Scientist: The target is NAD(P)(+)--arginine ADP-ribosyltransferase from Rotaria: MEKIIPLVPDVEQYVLLAKQNCNRNSSILSLDESAAIYLYTMPIGFVTRLNEALRAENRNALKSWFAFLKLFITALEKLPSCHIVVWRGVADDVGSAFVDNDVQIWWSVNSCSRALNVVEVYLGDKGTVFAIDAVNGKDVSAFSVFKEEQEVILMPGSRFCVKSKSLNFRNSLFIVHLEEESSSAENKKG

The starting design is a 63-residue minibinder: MSEEQKKFLSDYEPFFPAFPSKRAKNAFLRAKNAKTLEEFRAAHKEFMKAETGSKFGGVDDDN

Predicted starting complex, target first:
């Protein structure tokens, strides 16, 4: 059993809860792998703290996450890659800075949804909506605490080309269309 | 207490100490203490907005 340095307050109780409640019916993932995804999806600030550690230059904070990340990334890599449109929103007007044909590299773990209405729940009238043609999306909804969020994870280091940007006049909402770049460049037909 | 409210509490109360924002915590408490179904549903919506936004790239508001 791996010892986990406290990554979130009282993380040990949530690890036990994840092992108790995760999807045990997968032929692809081990119990620990399924529990790692379940833990990631819990409403305990895990996503925020993980991504802060990934963006930080603090090597000690990231070292605390290595065991979880190895398990979590291994689990995601075992899941099939999905070629699907996914949605992500941010409350900020960051969409104004995007330029057509630029490449974006997203170094953190990015949770997206297959359901646009999930984004609409939290975003409201303002912000930026990313419409993403994913190539290597990892659908984790069967392993999630919140199956109705239809969560798809984009792997750290994923590359995206900006295809277009528009502004919805009625809602002050930027819509940025991204296309994930294939590592093998096999995306000539949709 | 409505069945909708009972299910909400059963699903989320175990996570309450670790909810990632004050907005999520306050919305949960309003949902738990709601006197009408309308109050519950309004608070439930705010809870899901705060929690879903925290995960999917919304602004995390700790105020």
């Amino acid at each position: 059993m791996e010892k986990i340095i406290p990554l979130v307050p009282d993380v040990e109780q949530y690890v036990l809860l994840a092992k108790q409640n995760c999807n045990r019916n997968s032929s692809i993932l081990s119990l620990d792998e399924s529990a790692a995804i379940y833990l990631y999806t819990m409403p305990i600030g895990f996503v925020t703290r993980l991504n802060e550690a990934l963006r930080a230059e603090n090597r000690n904070a990231l070292k605390s996450w290595f065991a979880f990340l190895k398990l979590f990334i291994t689990a995601l890599e075992k899941l099939p890659s999905c070629h699907i449109v996914v949605w992500r929103g941010v409350a900020d007007d960051v969409g104004s800075a995007f330029v057509d044909n630029d490449v974006q590299i997203w170094w953190s773990v990015n949770s997206c949804s297959r359901a646009l209405n999930v984004v609409e729940v939290y975003l409201g009238d303002k912000g930026t909506v990313f419409a993403i043609d994913a190539v290597n999306g990892k659908d984790v909804s069967a392993f999630s605490v919140f199956k109705e969020e239809q969560e798809v994870i984009l792997m750290p280091g994923s590359r995206f080309c900006v295809k277009s940007k528009s502004l919805n006049f009625r809602n002050s909402l930027f819509i940025v269309h991204l296309e994930e770049e294939s590592s093998s460049a096999e995306n000539k037909k949709g | 207490m409505s069945e909708e409210q009972k299910k909400f509490l059963s699903d989320y109360e175990p996570f309450f100490p670790a909810f990632p924002s004050k907005r999520a915590k306050n919305a949960f408490l309003r949902a738990k203490n709601a006197k009408t179904l309308e109050e519950f549903r309004a608070a439930h919506k705010e809870f899901m907005k705060a929690e879903t936004g925290s995960k999917f790239g919304g602004v995390d508001d700790d105020n």

Colleague: Every structure and effect on binding here is a computed prediction, presumably a reasonable guess, and not a measurement.

Scientist: Can the E51S/F56Y variant out-bind the starting design?

Colleague: No, it is predicted to fall short. The binder's Phe56, in helix 3, sits in a target pocket that includes Ser111, Cys112, Val118, Tyr122, Glu149 and Glu151. Tyrosine stays there and adds hydrogen bonds to both glutamates, while binder position 51 is peripheral before and after. However, the binder's Lys55 loses its hydrogen bond to the backbone of target Thr41. That loss, or the cost of burying a hydroxyl, may outweigh the new bonds.

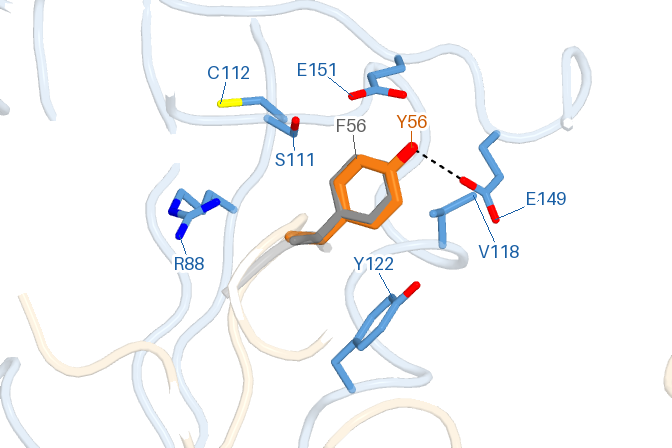
F56Y, with the old side chain gray, the new one orange, and target residues including Tyr122, Glu149 and Glu151 blue. In every panel, a dashed line is a polar contact in that particular model; only those that persist from model to model count as bonds in the text.

Scientist: What does K49D/F56L do to the strength of the complex?

Colleague: It weakens it, by prediction. In helix 3, binder Lys49 lies against target Val121 and Tyr122. Aspartate is shorter and oppositely charged, while leucine at 56 removes the ring that fills the pocket. Either could hurt, but the variant cannot be placed reliably, so its contacts are unknown.

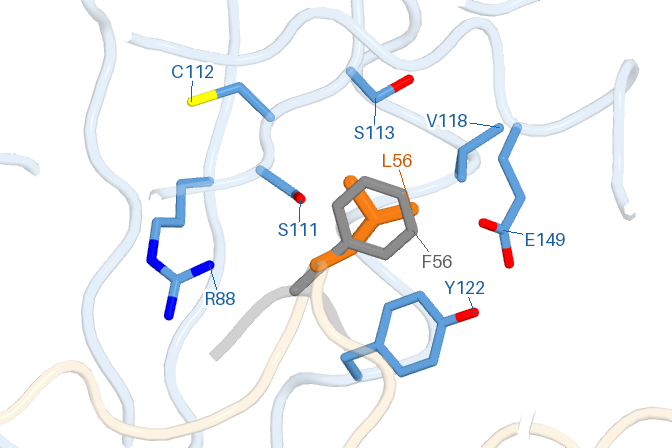
F56L beside target Ser111, Cys112, Val118 and Tyr122.

Scientist: Does A18W/G57H give better affinity than the incumbent has?

Colleague: No, poorer predicted affinity. Binder Ala18, in helix 1, rests against target Tyr14 and Ile44, and the binder's loop residue Gly57 skims the target strand around Gly89. Both mutations put large rings where there was little bulk. Crowding is plausible, though there is no dependable structure to confirm it.

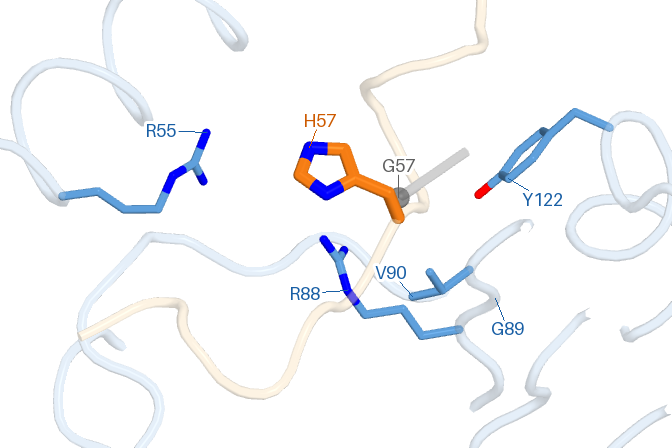
G57H near target Arg88, Gly89, Val90 and Tyr122.

Scientist: Is F19E an upgrade?

Colleague: No, a predicted downgrade. Binder Phe19, in the loop after helix 1, leans on target Pro43. A carboxylate probably suits that nonpolar neighbor poorly, although the variant's position on the target is too uncertain to tell.

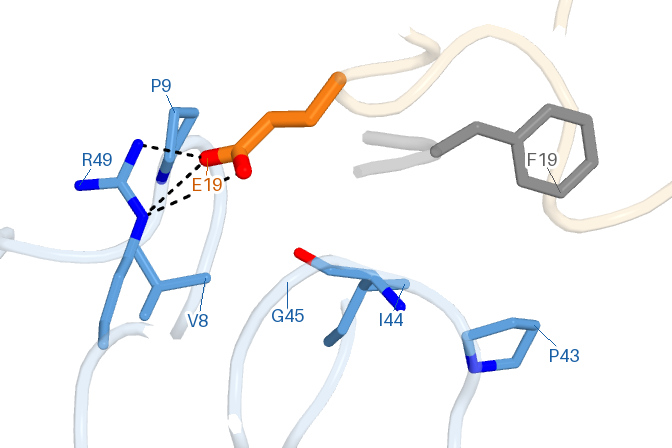
F19E near target Pro43, Ile44 and Gly45.

Scientist: Can A18G/F19L out-bind the incumbent?

Colleague: Yes, it is predicted to, and it becomes the incumbent. Binder position 18 trades its packing against target Tyr14 and Ile44 for a backbone hydrogen bond to that tyrosine, perhaps because losing the methyl allows a closer approach. Binder Leu19 only grazes target Pro43, and binder Lys55 loses its salt bridge to target Glu151. The mutations arrive together, so neither gets sole credit.

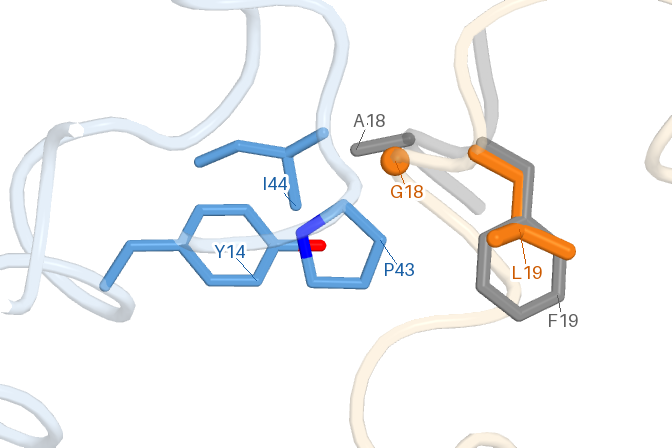
A18G/F19L beside target Tyr14, Pro43 and Ile44.

Scientist: What does K55I/F56M do to the strength of the complex?

Colleague: It greatly weakens the modelled complex. Binder Lys55 hydrogen-bonds to the backbone of target Thr41 and pairs with target Glu149. Isoleucine's side chain can do neither and finds no lasting partner. Methionine at 56 merely brushes the edge of the pocket that phenylalanine fills, and the binder shifts. New contacts elsewhere apparently cannot replace these neighboring anchors.

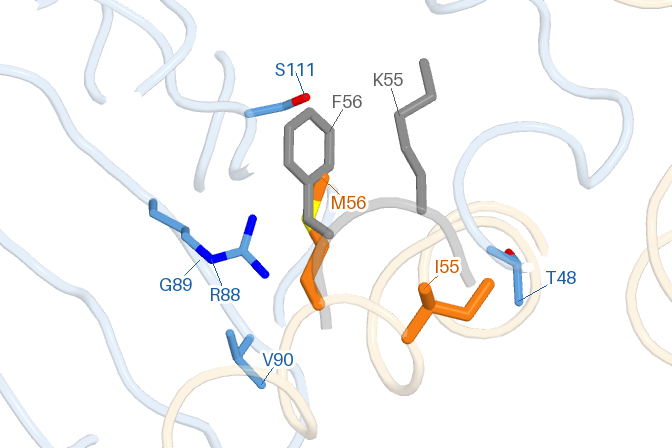
K55I/F56M near target Thr48, Arg88 and Ser111, with the old binder laid onto the new pose.

Scientist: Does P17K/K55H give better affinity than the incumbent has?

Colleague: Yes, better computed affinity, so both mutations carry forward. Binder His55 gives up lysine's bonds to target Thr41 and Glu149, but nestles against target Tyr40, Thr41, Val47 and Glu151, hydrogen-bonding to the last. A compact polar ring seems to suit this partly nonpolar, partly acidic site. Binder position 17, in helix 1, only brushes target Tyr14 before and after.

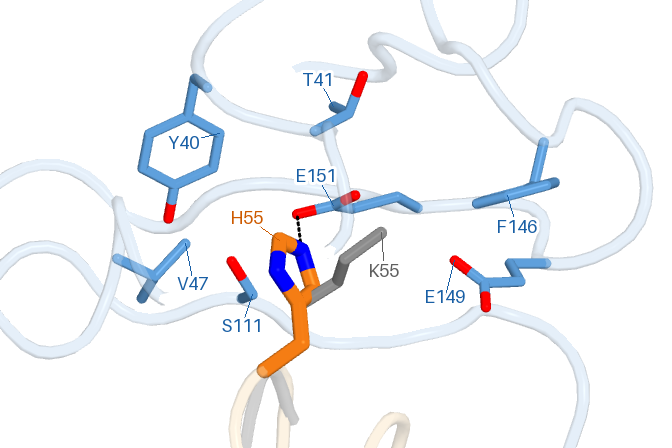
K55H among target Tyr40, Thr41, Val47 and Glu151.

Scientist: Is the reversal H55K, on its own, an upgrade?

Colleague: No, a large predicted downgrade. Lysine recovers the hydrogen bond to target Thr41 and the salt bridge to target Glu149, but the ring's packing and its bond to target Glu151 disappear. Since binder Lys17 stays, this trial isolates the value of histidine. Fit appears to matter more here than pairing opposite charges.

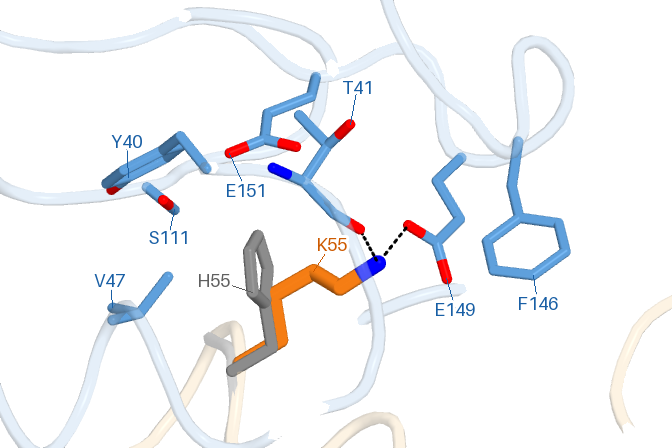
H55K beside target Thr41, Glu149 and Glu151.

Scientist: Can G18K/F56L out-bind the incumbent?

Colleague: No, it is expected to fall far short. Lysine adds a long side chain where the binder's backbone bonds to target Tyr14, and leucine again takes the aromatic ring from the pocket. No trustworthy arrangement emerges. Both trials with F56L lose, which casts suspicion on it, but neither tests it alone.

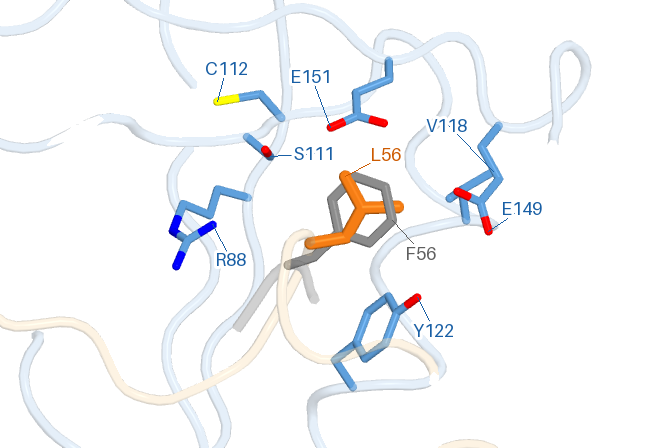
F56L among target Cys112, Val118, Tyr122 and Glu151.

Scientist: What does F15L/P20Q do to the strength of the complex?

Colleague: The prediction is a weaker complex. Binder Phe15, in helix 1, covers a largely hydrophobic patch of target Tyr14, Leu17, Met42, Pro43, Ile44 and Val145. Of these, leucine reaches only Tyr14, Met42 and Pro43. Gln20 in the binder's loop gains a hydrogen bond to target Thr48, but that may not repay the lost coverage.

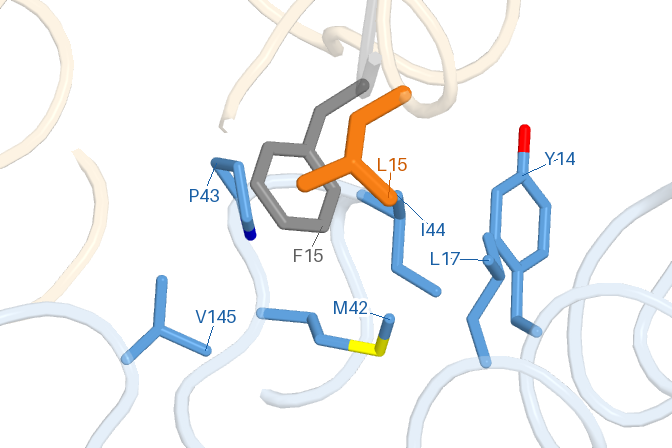
F15L against target Tyr14, Leu17, Met42, Pro43, Ile44 and Val145.

Scientist: Does A42K/H55K give better affinity than the incumbent has?

Colleague: No, much poorer predicted affinity. Binder position 42, in helix 3, makes no sustained contact with the target as either residue. Lysine at 55 again swaps histidine's packing and bond to target Glu151 for bonds to target Thr41 and Glu149. H55K alone causes a large drop, so it probably explains this one.

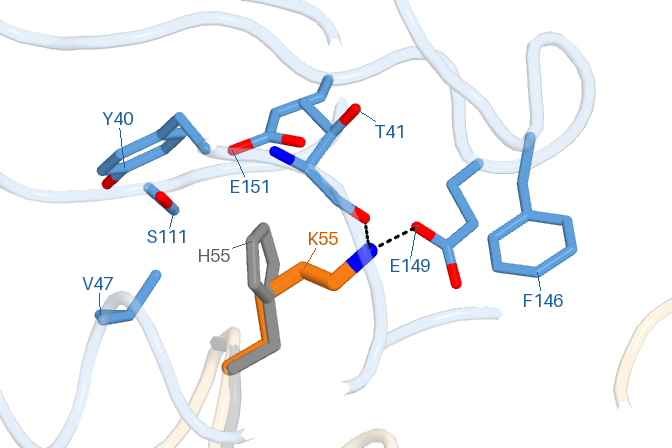
H55K among target Tyr40, Thr41, Val47 and Glu149.

Scientist: Is T52Y an upgrade?

Colleague: Yes, a predicted upgrade, and it joins the incumbent. Binder Thr52, in helix 3, touches target Val121 and Tyr122. Tyrosine keeps those contacts and extends to target Val118 and Glu149, hydrogen-bonding to the glutamate. A close approach between the like charges of binder Glu51 and target Glu149 also disappears. The gain plausibly comes from a ring that covers nonpolar surface while delivering a hydroxyl to an acid.

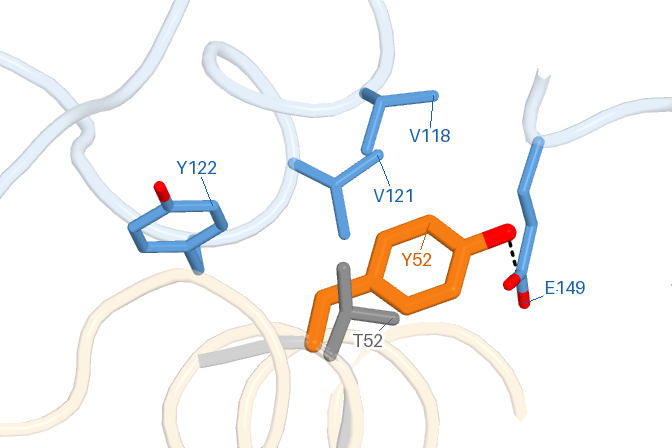
T52Y beside target Val118, Val121, Tyr122 and Glu149.

Scientist: Can G53R out-bind the incumbent?

Colleague: No, the prediction is a tie, so glycine stays. Binder Gly53, in helix 3, hardly reaches target Tyr122, whereas arginine lies against it. The added contact may be offset by the cost of restraining a long, flexible side chain.

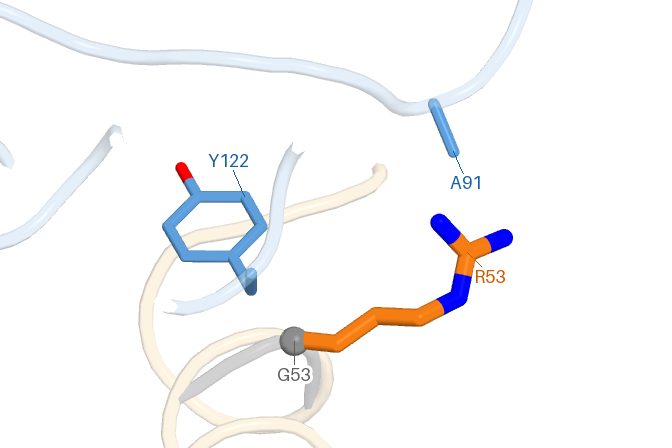
G53R near target Ala91 and Tyr122.

Scientist: What does F15M/E51R do to the strength of the complex?

Colleague: It weakens the computed complex. Binder Arg51 gains a salt bridge to target Glu149, a hydrogen bond to the backbone of target Thr41, and contact with target Phe146. But binder Met15 loses target Ile44 and Val145, as leucine does. That shared loss suggests the patch prefers a broad aromatic ring, though arginine's own effect remains unknown.

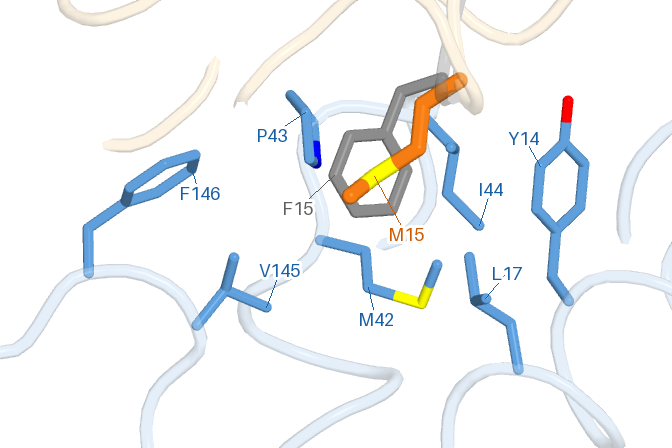
F15M against target Tyr14, Leu17, Met42, Ile44 and Val145.

Scientist: Does L19F/D62N give better affinity than the incumbent has?

Colleague: No, about equal predicted affinity, and the incumbent stays. The restored binder Phe19 only skims target Pro43 and Ile44. In the binder's tail, Asp62 touches target Trp107 and hydrogen-bonds to the backbone of target Ser108, while asparagine holds neither. Both mutations may matter little, or their effects may cancel.

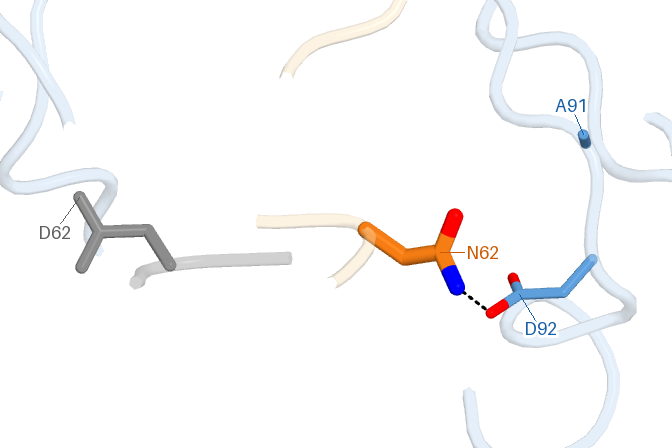
D62N with target Ala91 and Asp92, the old binder laid onto the new pose.

Scientist: Which design is best overall?

Colleague: The one carrying P17K/A18G/F19L/T52Y/K55H, predicted to bind far better than the start, with a confidently modelled interface: MSEEQKKFLSDYEPFFKGLPSKRAKNAFLRAKNAKTLEEFRAAHKEFMKAEYGSHFGGVDDDN

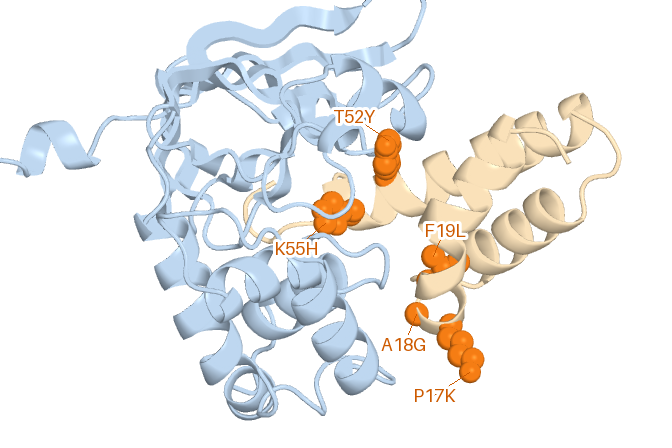
The final complex, with the target pale blue, the binder pale orange, and side chains that differ from the start as orange spheres.

Scientist: What does this target want from a binder?

Colleague: The predictions favor a cluster of rings on binder helix 3. Tyrosine at 52 covers target Val118, Val121 and Tyr122 and bonds to target Glu149. Histidine at 55 fits against target Tyr40, Thr41 and Val47 and bonds to target Glu151. Single mutations support both choices.

On the less direct evidence of paired mutations, they favor binder Phe56 in the pocket by target Cys112 and Tyr122, binder Phe15 across the hydrophobic patch around target Met42, and binder Gly18, whose backbone meets target Tyr14. Binder position 19 accepts leucine or phenylalanine.

They disfavor glutamate at binder position 19 and lysine in place of histidine at 55, and probably also bulk at 18, nonaromatic side chains at 15 or 56, and an added hydroxyl at 56. An extra hydrogen bond or salt bridge is no guarantee of tighter predicted binding, especially in a design that gives up a well-fitted ring.